# Substitutions in a nanobody directed at Entamoeba tRNA-intron lyase

The target is tRNA-intron lyase from Entamoeba, an enzyme that cuts introns out of precursor tRNAs.

Target sequence, possibly a single domain of the protein: MSDGDEFITIHNPIYIYQKYGIGKSLFKQKGIDKDEPISIITKIEYVYLNELNEINKEDYRTIVLNEKEKMKYQLYCELKKKGLFIKDGFKYGCDFVVYKNHPQYCHSSYGVILMNIHQSLINNELIGLCRLLHNVKKHLLLCNYDNSFITMKEINWVSMENK

Starting nanobody (VHH) sequence: EVQLVESGGGVVQPGGSLRLSCAASGFTSTDNDMYWYRQAAGIERELIASIDSDGDALYVDSVKGRFTISRDNSENTMYLQMNSLRAEDTGLYYCARDRDPYDSPDPFAEYWGQGTLVTVSS

Predicted starting complex, target first:
């Protein structure tokens, strides 16, 4: 079911987007960005910003993460520690999409799956996801918790013609 | 074996133009993003432009309209056309590219050239 699909409205969308790459993906355009008084973000993004004291008092909400969302949040924080920018990956069938630089100035590189929060994915599902991501110039990154460590494995689509 | 080589840097007057090249070799795929960064003295490297394998380009605001990134996948080469150069454009310019599989255990690793120096002075 739609874990982590709840969206939250915040103010100061320009500052937040410029600093963190959070929100505003729809108003990103080449040339001129439009100002908007509010932005819509995910629960994970909200909790991240709130722990950094970046949420205005008028936007305060009580947010409770379930166990799957807590694991997803831990992965989010590990990726942020690497200096990456992260957006929700729902439209690609992923938990996240990851950018190596600010999303305004680069394309995302990876669709990310946290294996622990998905019931038994089978090889055909992973192959199909890898193909879908390849068609949009992304690679698949599989992440897994093992004894409090996150491990990451890149799965690349390789053309059979280029063996 | 993997190699990125920048060229085209030099000394130019304000308002002038330069064209930088980045020749890539030793890679097994052209299905990758490429980037130009620059580094002024005493400052961290900053991204200035990116381009995907289809040639879709994005620019930071300070160079938009003046710089054009492009690539030729058949020659495995990326270019940066720099027009209307300003003193603040002075710095060491690096090309960067996403890693190929098998080149690094870090999935977020990038490969870098050694840089080519651009000096804009009157």
């Amino acid at each position: 079911m739609s874990d982590g699909d709840e969206f939250i409205t915040i103010h100061n969308p320009i500052y937040i987007y410029q600093k963190y790459g959070i929100g505003k993906s729809l108003f990103k355009q080449k040339g001129i960005d439009k100002d908007e008084p509010i932005s819509i973000i995910t629960k994970i993004e909200y909790v991240y910003l709130n722990e950094l004291n970046e949420i205005n008092k008028e936007d305060y909400r009580t947010i409770v993460l379930n166990e799957k969302e807590k694991m997803k949040y831990q992965l989010y924080c590990e990726l942020k520690k690497k200096g990456l920018f992260i957006k929700d990956g729902f439209k690609y069938g992923c938990d996240f999409v990851v950018y190596k630089n600010h999303p305004q100035y680069c394309h995302s590189s990876y669709g990310v799956i946290l294996m622990n929060i998905h019931q038994s994915l089978i090889n055909n599902e992973l192959i199909g996801l890898c193909r879908l991501l390849h068609n949009v110039k992304k690679h698949l990154l599989l992440c897994n918790y093992d004894n409090s460590f996150i491990t990451m494995k890149e799965i690349n689509w390789v053309s059979m013609e280029n063996k | 074996e993997v190699q990125l080589v920048e060229s085209g840097g030099g000394v130019v007057q304000p308002g002038g133009s330069l064209r930088l090249s980045c020749a890539a070799s030793g890679f097994t795929s052209t299905d990758n993003d490429m980037y130009w960064y620059r580094q002024a003295a005493g400052i961290e490297r900053e991204l200035i432009a990116s381009i995907d394998s289809d040639g879709d380009a994005l620019y930071v605001d300070s160079v938009k309209g003046r710089f054009t990134i492009s690539r030729d996948n058949s020659e495995n080469t990326m270019y940066l056309q720099m027009n209307s150069l300003r003193a603040e454009d002075t710095g060491l310019y690096y090309c960067a590219r996403d890693r190929d599989p098998y080149d690094s255990p870090d999935p977020f690793a990038e490969y870098w050239g050694q840089g080519t120096l651009v000096t804009v002075s009157s």

Residues are numbered sequentially along each chain, not by an antibody scheme. The site on the target includes a loop running from K100 to S108, strand residues S109, Y110, H139 and E154, and a largely nonpolar patch around L79, L84, L141 and M152. The binder's CDR2 and adjacent framework meet the loop, while CDR3 reaches K100, the strands and the patch.

All structures and outcomes here are computational predictions, untested by experiment. Each round compares a variant with the parent, the best design up to that point.

1. L58K/A109G is predicted to bind worse. In the parent, binder L58 rests against target Y105, C106 and H107, and A109 in CDR3 grazes target K100. The variant has no reliable pose. Glycine may loosen CDR3, but the two substitutions cannot be separated here.

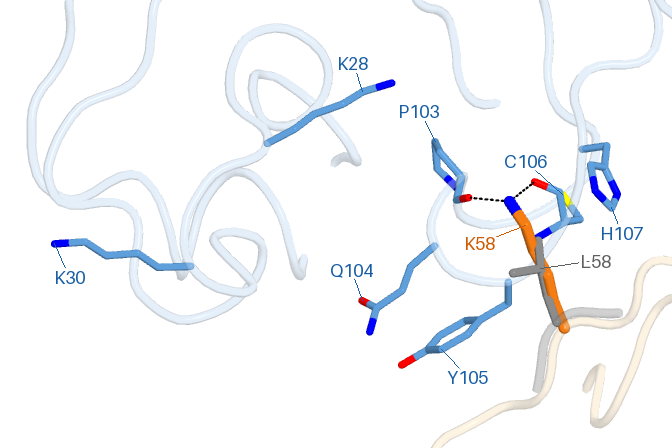
L58K near target Y105, C106 and H107, with the old side chain gray, the new one orange and target residues blue. Dashes in these pictures mark polar contacts in a single prediction; a bond that most other predictions lack is treated as absent in the text.

2. With L58K/A109P, predicted binding is greatly reduced, and the binder again cannot be placed with confidence. Only position 109 differs from round 1, suggesting that proline, with its restricted backbone and missing amide hydrogen, is less suitable than glycine beside target K100.

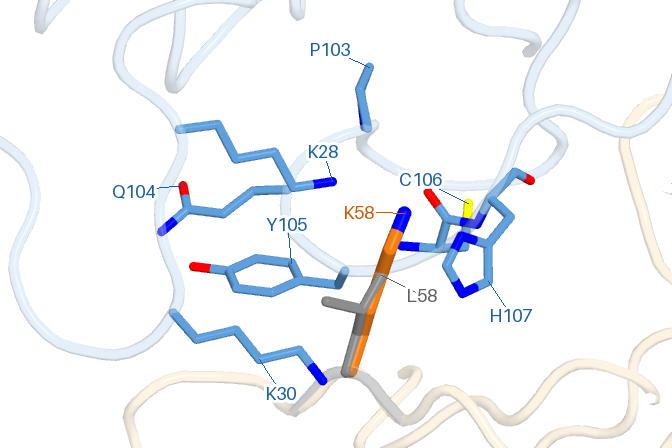
L58K, overlaid on the parent's pose, near target Y105, C106 and H107.

3. The modelled interface deteriorates sharply with D31L/S50M. In the parent, D31 in CDR1 only brushes target H134, K137 and H139, whereas S50 in CDR2 hydrogen-bonds to the backbone of target Y105 and lies against C106. Methionine would probably forfeit that bond and crowd the loop, although no dependable pose shows this and D31L may contribute.

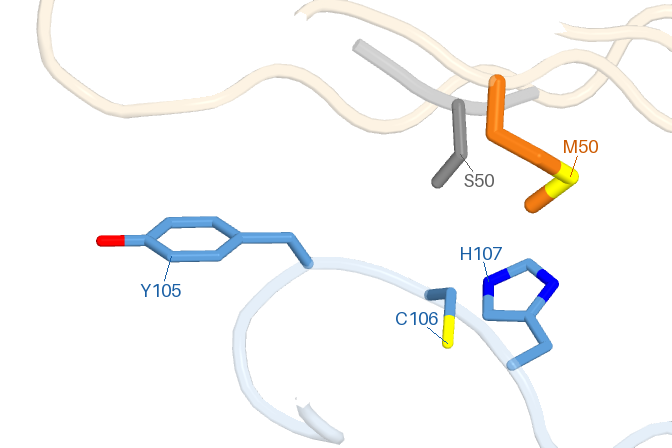
S50M beside target Y105, C106 and H107.

4. A57P leaves predicted binding essentially unchanged. Neither alanine nor proline makes lasting contact with the target from this CDR2 position, and the parent is retained.

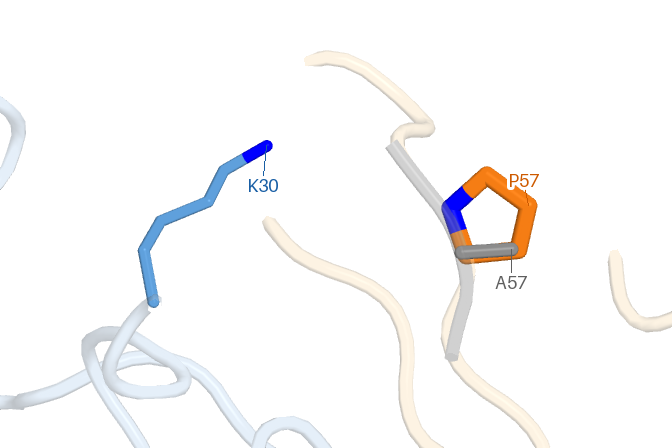
A57P with target K30.

5. L58K/E110V is predicted to bind about as well as the parent and is not kept. Binder K58 preserves leucine's packing and adds hydrogen bonds to the target backbone at P103 and C106, while V110 in CDR3 loses most of glutamate's contact with target K100. The effects may cancel, or both may be small.

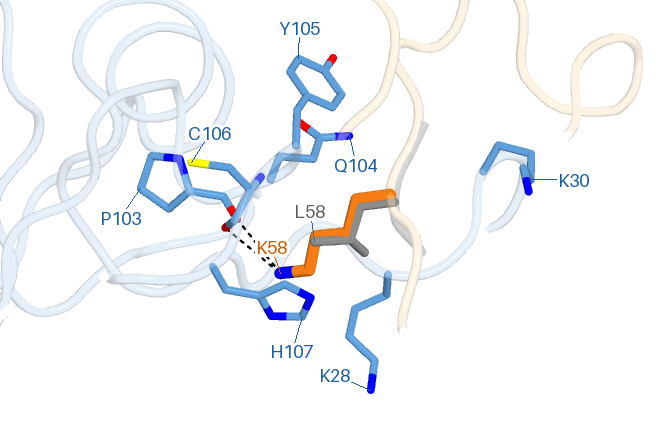
L58K near target P103, Y105, C106 and H107.

6. Predicted binding is reduced by D98T/P101A. In the parent's CDR3, D98 forms a salt bridge with target K100 and P101 leans on target N156. Removing the charge or the rigid ring could be responsible, but the variant's placement is too uncertain to say.

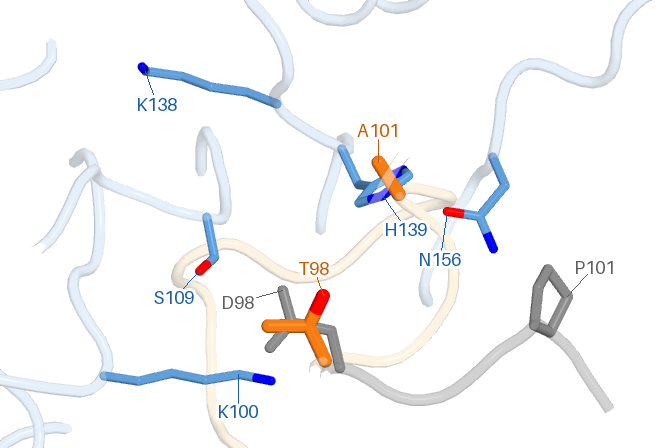
D98T/P101A, overlaid on the parent's pose, near target K100, S109 and N156.

7. The modelled interface improves with D33N/E110T, which becomes the parent. Where D33 in CDR1 scarcely reaches target H107, asparagine hydrogen-bonds to that residue's backbone and to target S109, plausibly because its amide can donate bonds that aspartate cannot. Binder T110 replaces packing on target K100 with a hydrogen bond. Further bonds link binder D98 to S109 and the backbone of binder F108 and A109 to K100. Either substitution may underlie the gain.

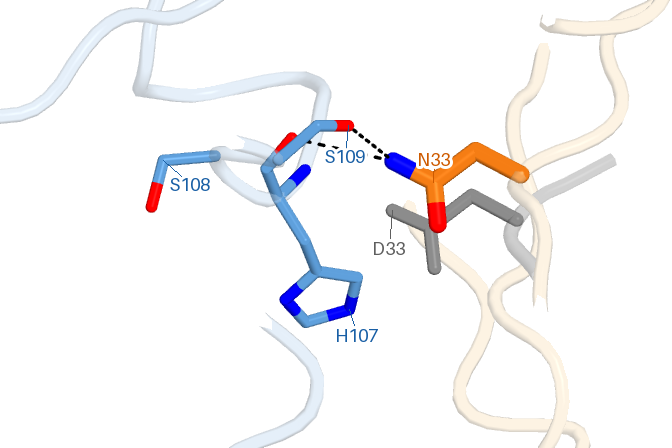
D33N beside target H107, S108 and S109.

8. S50W/P107L is predicted to bind far worse and yields no trustworthy pose. Tryptophan puts a large ring where serine bonds to target Y105. In CDR3, P107 contacts target L141 and M152 and bonds through its backbone to target Y110, a geometry that leucine may not hold. Both changes are plausible causes.

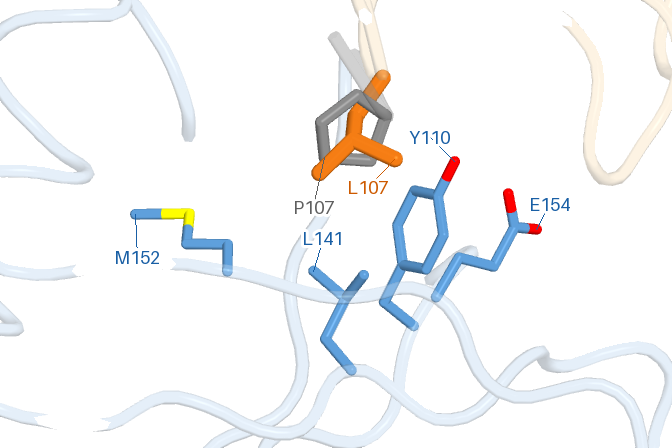
P107L near target Y110, L141 and M152.

9. For D98R/P107L, predicted binding is greatly reduced, with no reliable pose. Arginine brings a positive charge to where D98 pairs with target K100 and bonds to target S109, so repulsion is possible. The loss of binder P107, shared with round 8, is equally suspect.

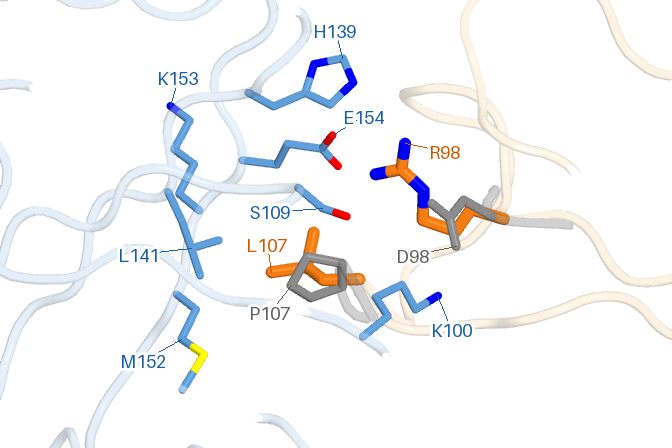
D98R/P107L near target K100, S109, L141 and M152.

10. D52R/P101N is predicted to bind better and is carried forward. In CDR2, R52 keeps aspartate's contact with target H107 and extends to K137. In CDR3, where proline only packs against target N156, asparagine hydrogen-bonds to target H139, E154 and N156. Binder D56 trades its backbone bond to H107 for a side-chain one, and binder D98 loses packing on target K100. Longer reach and a better polar match may both help.

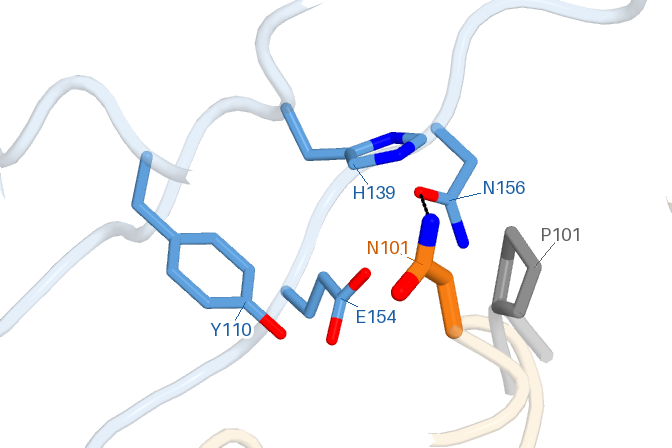
P101N near target H139, E154 and N156.

11. With T28E, predicted binding is about the same, so the parent stays. Binder Y102 gains contact with target E154, but neither threonine nor glutamate at this CDR1 position steadily engages the target.

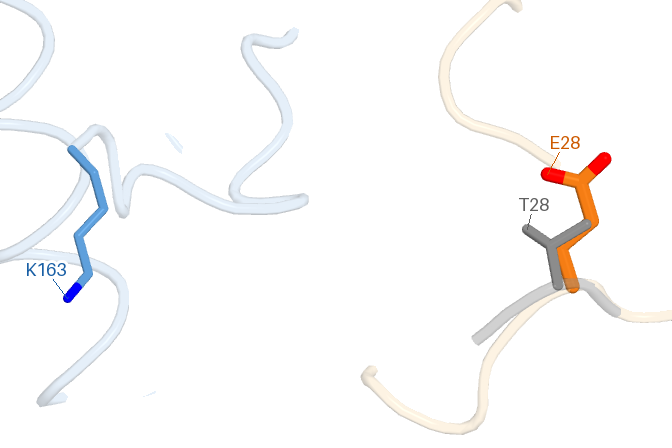
T28E with target K163.

12. Predicted binding is improved by D100P, which joins the parent. The aspartate has no lasting target contact and proline only skims target Y110, so the benefit is probably indirect, perhaps a stiffer CDR3. Neighbouring R99 now packs against and bonds to target H139. Binder D98 regains packing on target K100 but loses its salt bridge, and binder A109 loses its backbone bond there.

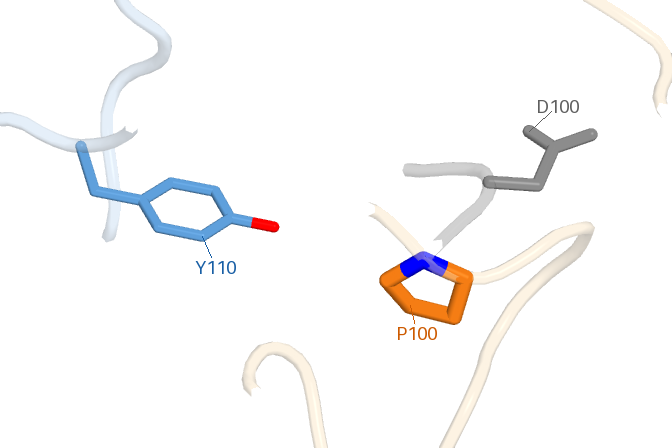
D100P beside target Y110.

13. The modelled interface deteriorates with L58R/F108W. Binder R58 keeps leucine's packing and bonds to the backbone of target P103 and C106. In CDR3, W108 retains phenylalanine's contacts in the nonpolar patch and adds target V98. Binder R52 gains a bond to target H107, while framework L47 loses target Y105. These contacts do not explain the decline, though tryptophan may be too bulky for the patch.

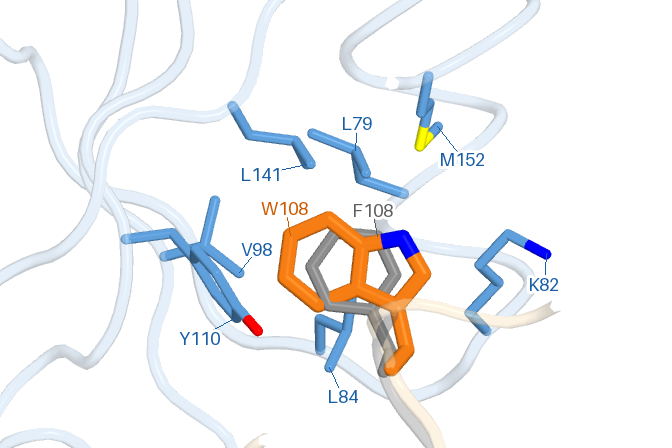
F108W among target L79, L84, V98, L141 and M152.

14. L58K alone leaves predicted binding effectively unchanged and is not adopted. Lysine lies against target Y105, C106 and H107 as leucine does, presumably using its aliphatic stem. Although the parent has since changed, this points to binder position 109 as the likelier source of the losses in rounds 1 and 2.

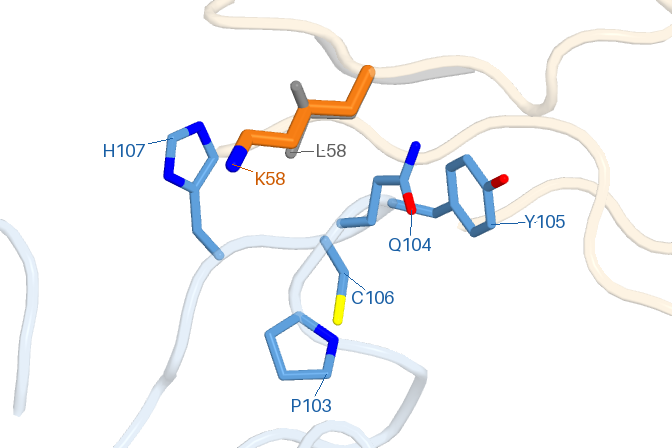
L58K beside target Y105, C106 and H107.

15. D98Q is predicted to bind much like the parent, which is retained. Glutamine preserves the packing on target K100 and the hydrogen bond to target S109, though binder N33 loses its own bond to S109. A negative charge therefore appears dispensable here in this parent.

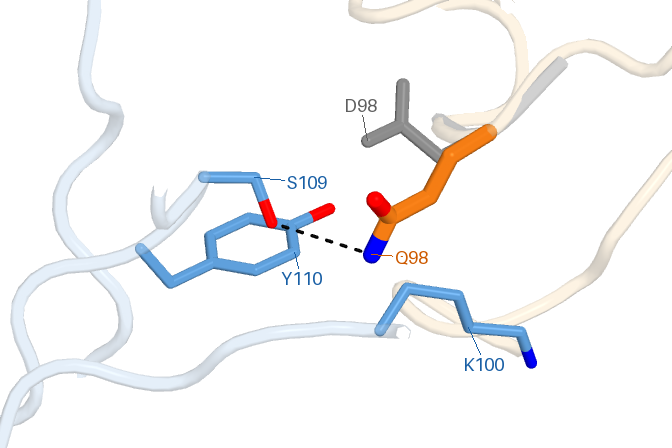
D98Q near target K100, S109 and Y110.

16. With F108L the modelled interface improves, giving a new parent. Leucine gives up target L79 but keeps K82, L84, Y110, L141 and M152, along with the backbone bond to K100. Binder A109 recovers its bond to K100 and binder Y35 meets target C106, while binder D31 loses packing and a backbone bond at target H139. The smaller side chain may let the binder settle more comfortably.

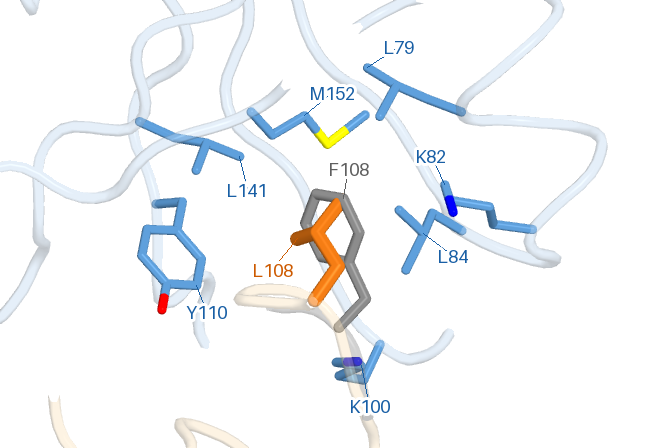
F108L among target L79, K82, L84, Y110, L141 and M152.

17. N33D/D56L is predicted to bind worse. Aspartate loses asparagine's hydrogen bonds to target H107 and S109, and L56 in CDR2 replaces a bond to H107 with packing alone. Binder R99 gains a bond to target N156, but binder D31 loses its bond to target H139 and binder Y35 leaves target C106. The thinner polar network is a likely cause, with neither substitution isolated.

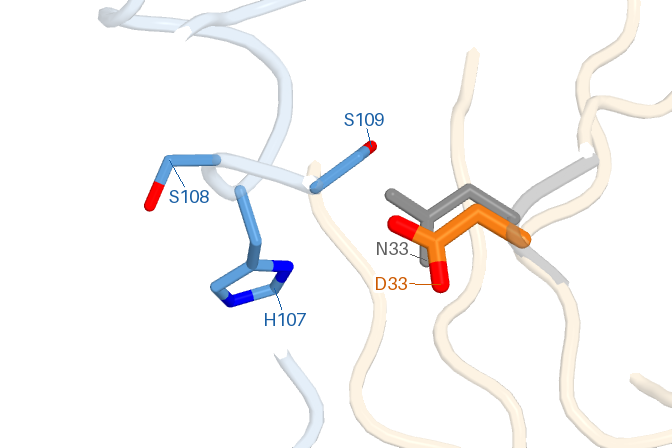
N33D beside target H107, S108 and S109.

18. Predicted binding is reduced by N33T. Threonine makes neither of asparagine's bonds and has only faint contact with target S109. Binder Y35 again leaves target C106 as binder R99 bonds to target N156. Polarity alone seems insufficient, probably because threonine lacks the amide's reach.

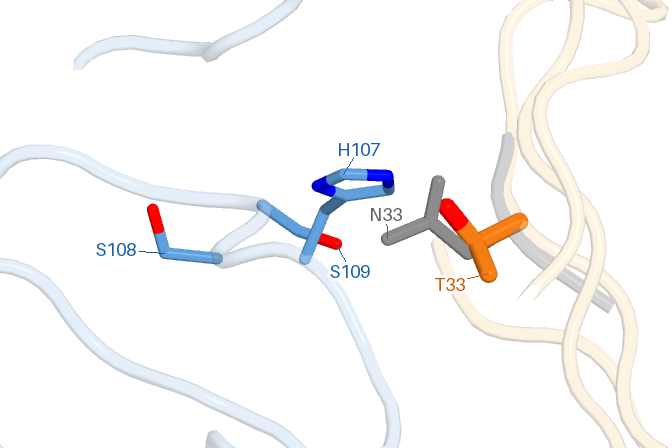
N33T beside target H107, S108 and S109.

The best design of the series is the variant from round 16. It carries D33N/D52R/D100P/P101N/F108L/E110T and is predicted to bind far better than the starting nanobody.

Final sequence: EVQLVESGGGVVQPGGSLRLSCAASGFTSTDNNMYWYRQAAGIERELIASIRSDGDALYVDSVKGRFTISRDNSENTMYLQMNSLRAEDTGLYYCARDRPNYDSPDPLATYWGQGTLVTVSS

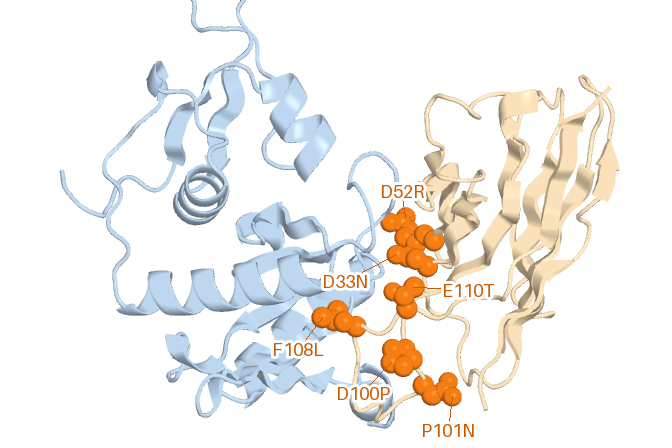
The final complex, with the target pale blue, the binder pale orange and side chains that differ from the start as orange spheres.

The predictions favor a binder that hydrogen-bonds along the target's K100 to Y110 segment and covers the nonpolar patch with side chains of moderate size. The clearest single preferences in the binder are asparagine over threonine at 33, leucine over phenylalanine at 108, and proline over aspartate at 100. Binder R52, N101 and T110 are supported only as members of pairs, and N101's contacts do not persist in the final model. Position 58 accepts leucine or lysine against the target loop, and position 98 accepts aspartate or glutamine.

The predictions also favor keeping the binder's small S50, polar D56, rigid P107 and compact A109, although that evidence comes from paired substitutions. With the same caution, they argue against bulky residues at 50, aspartate at 33, arginine at 98, tryptophan at 108, and glycine or proline at 109.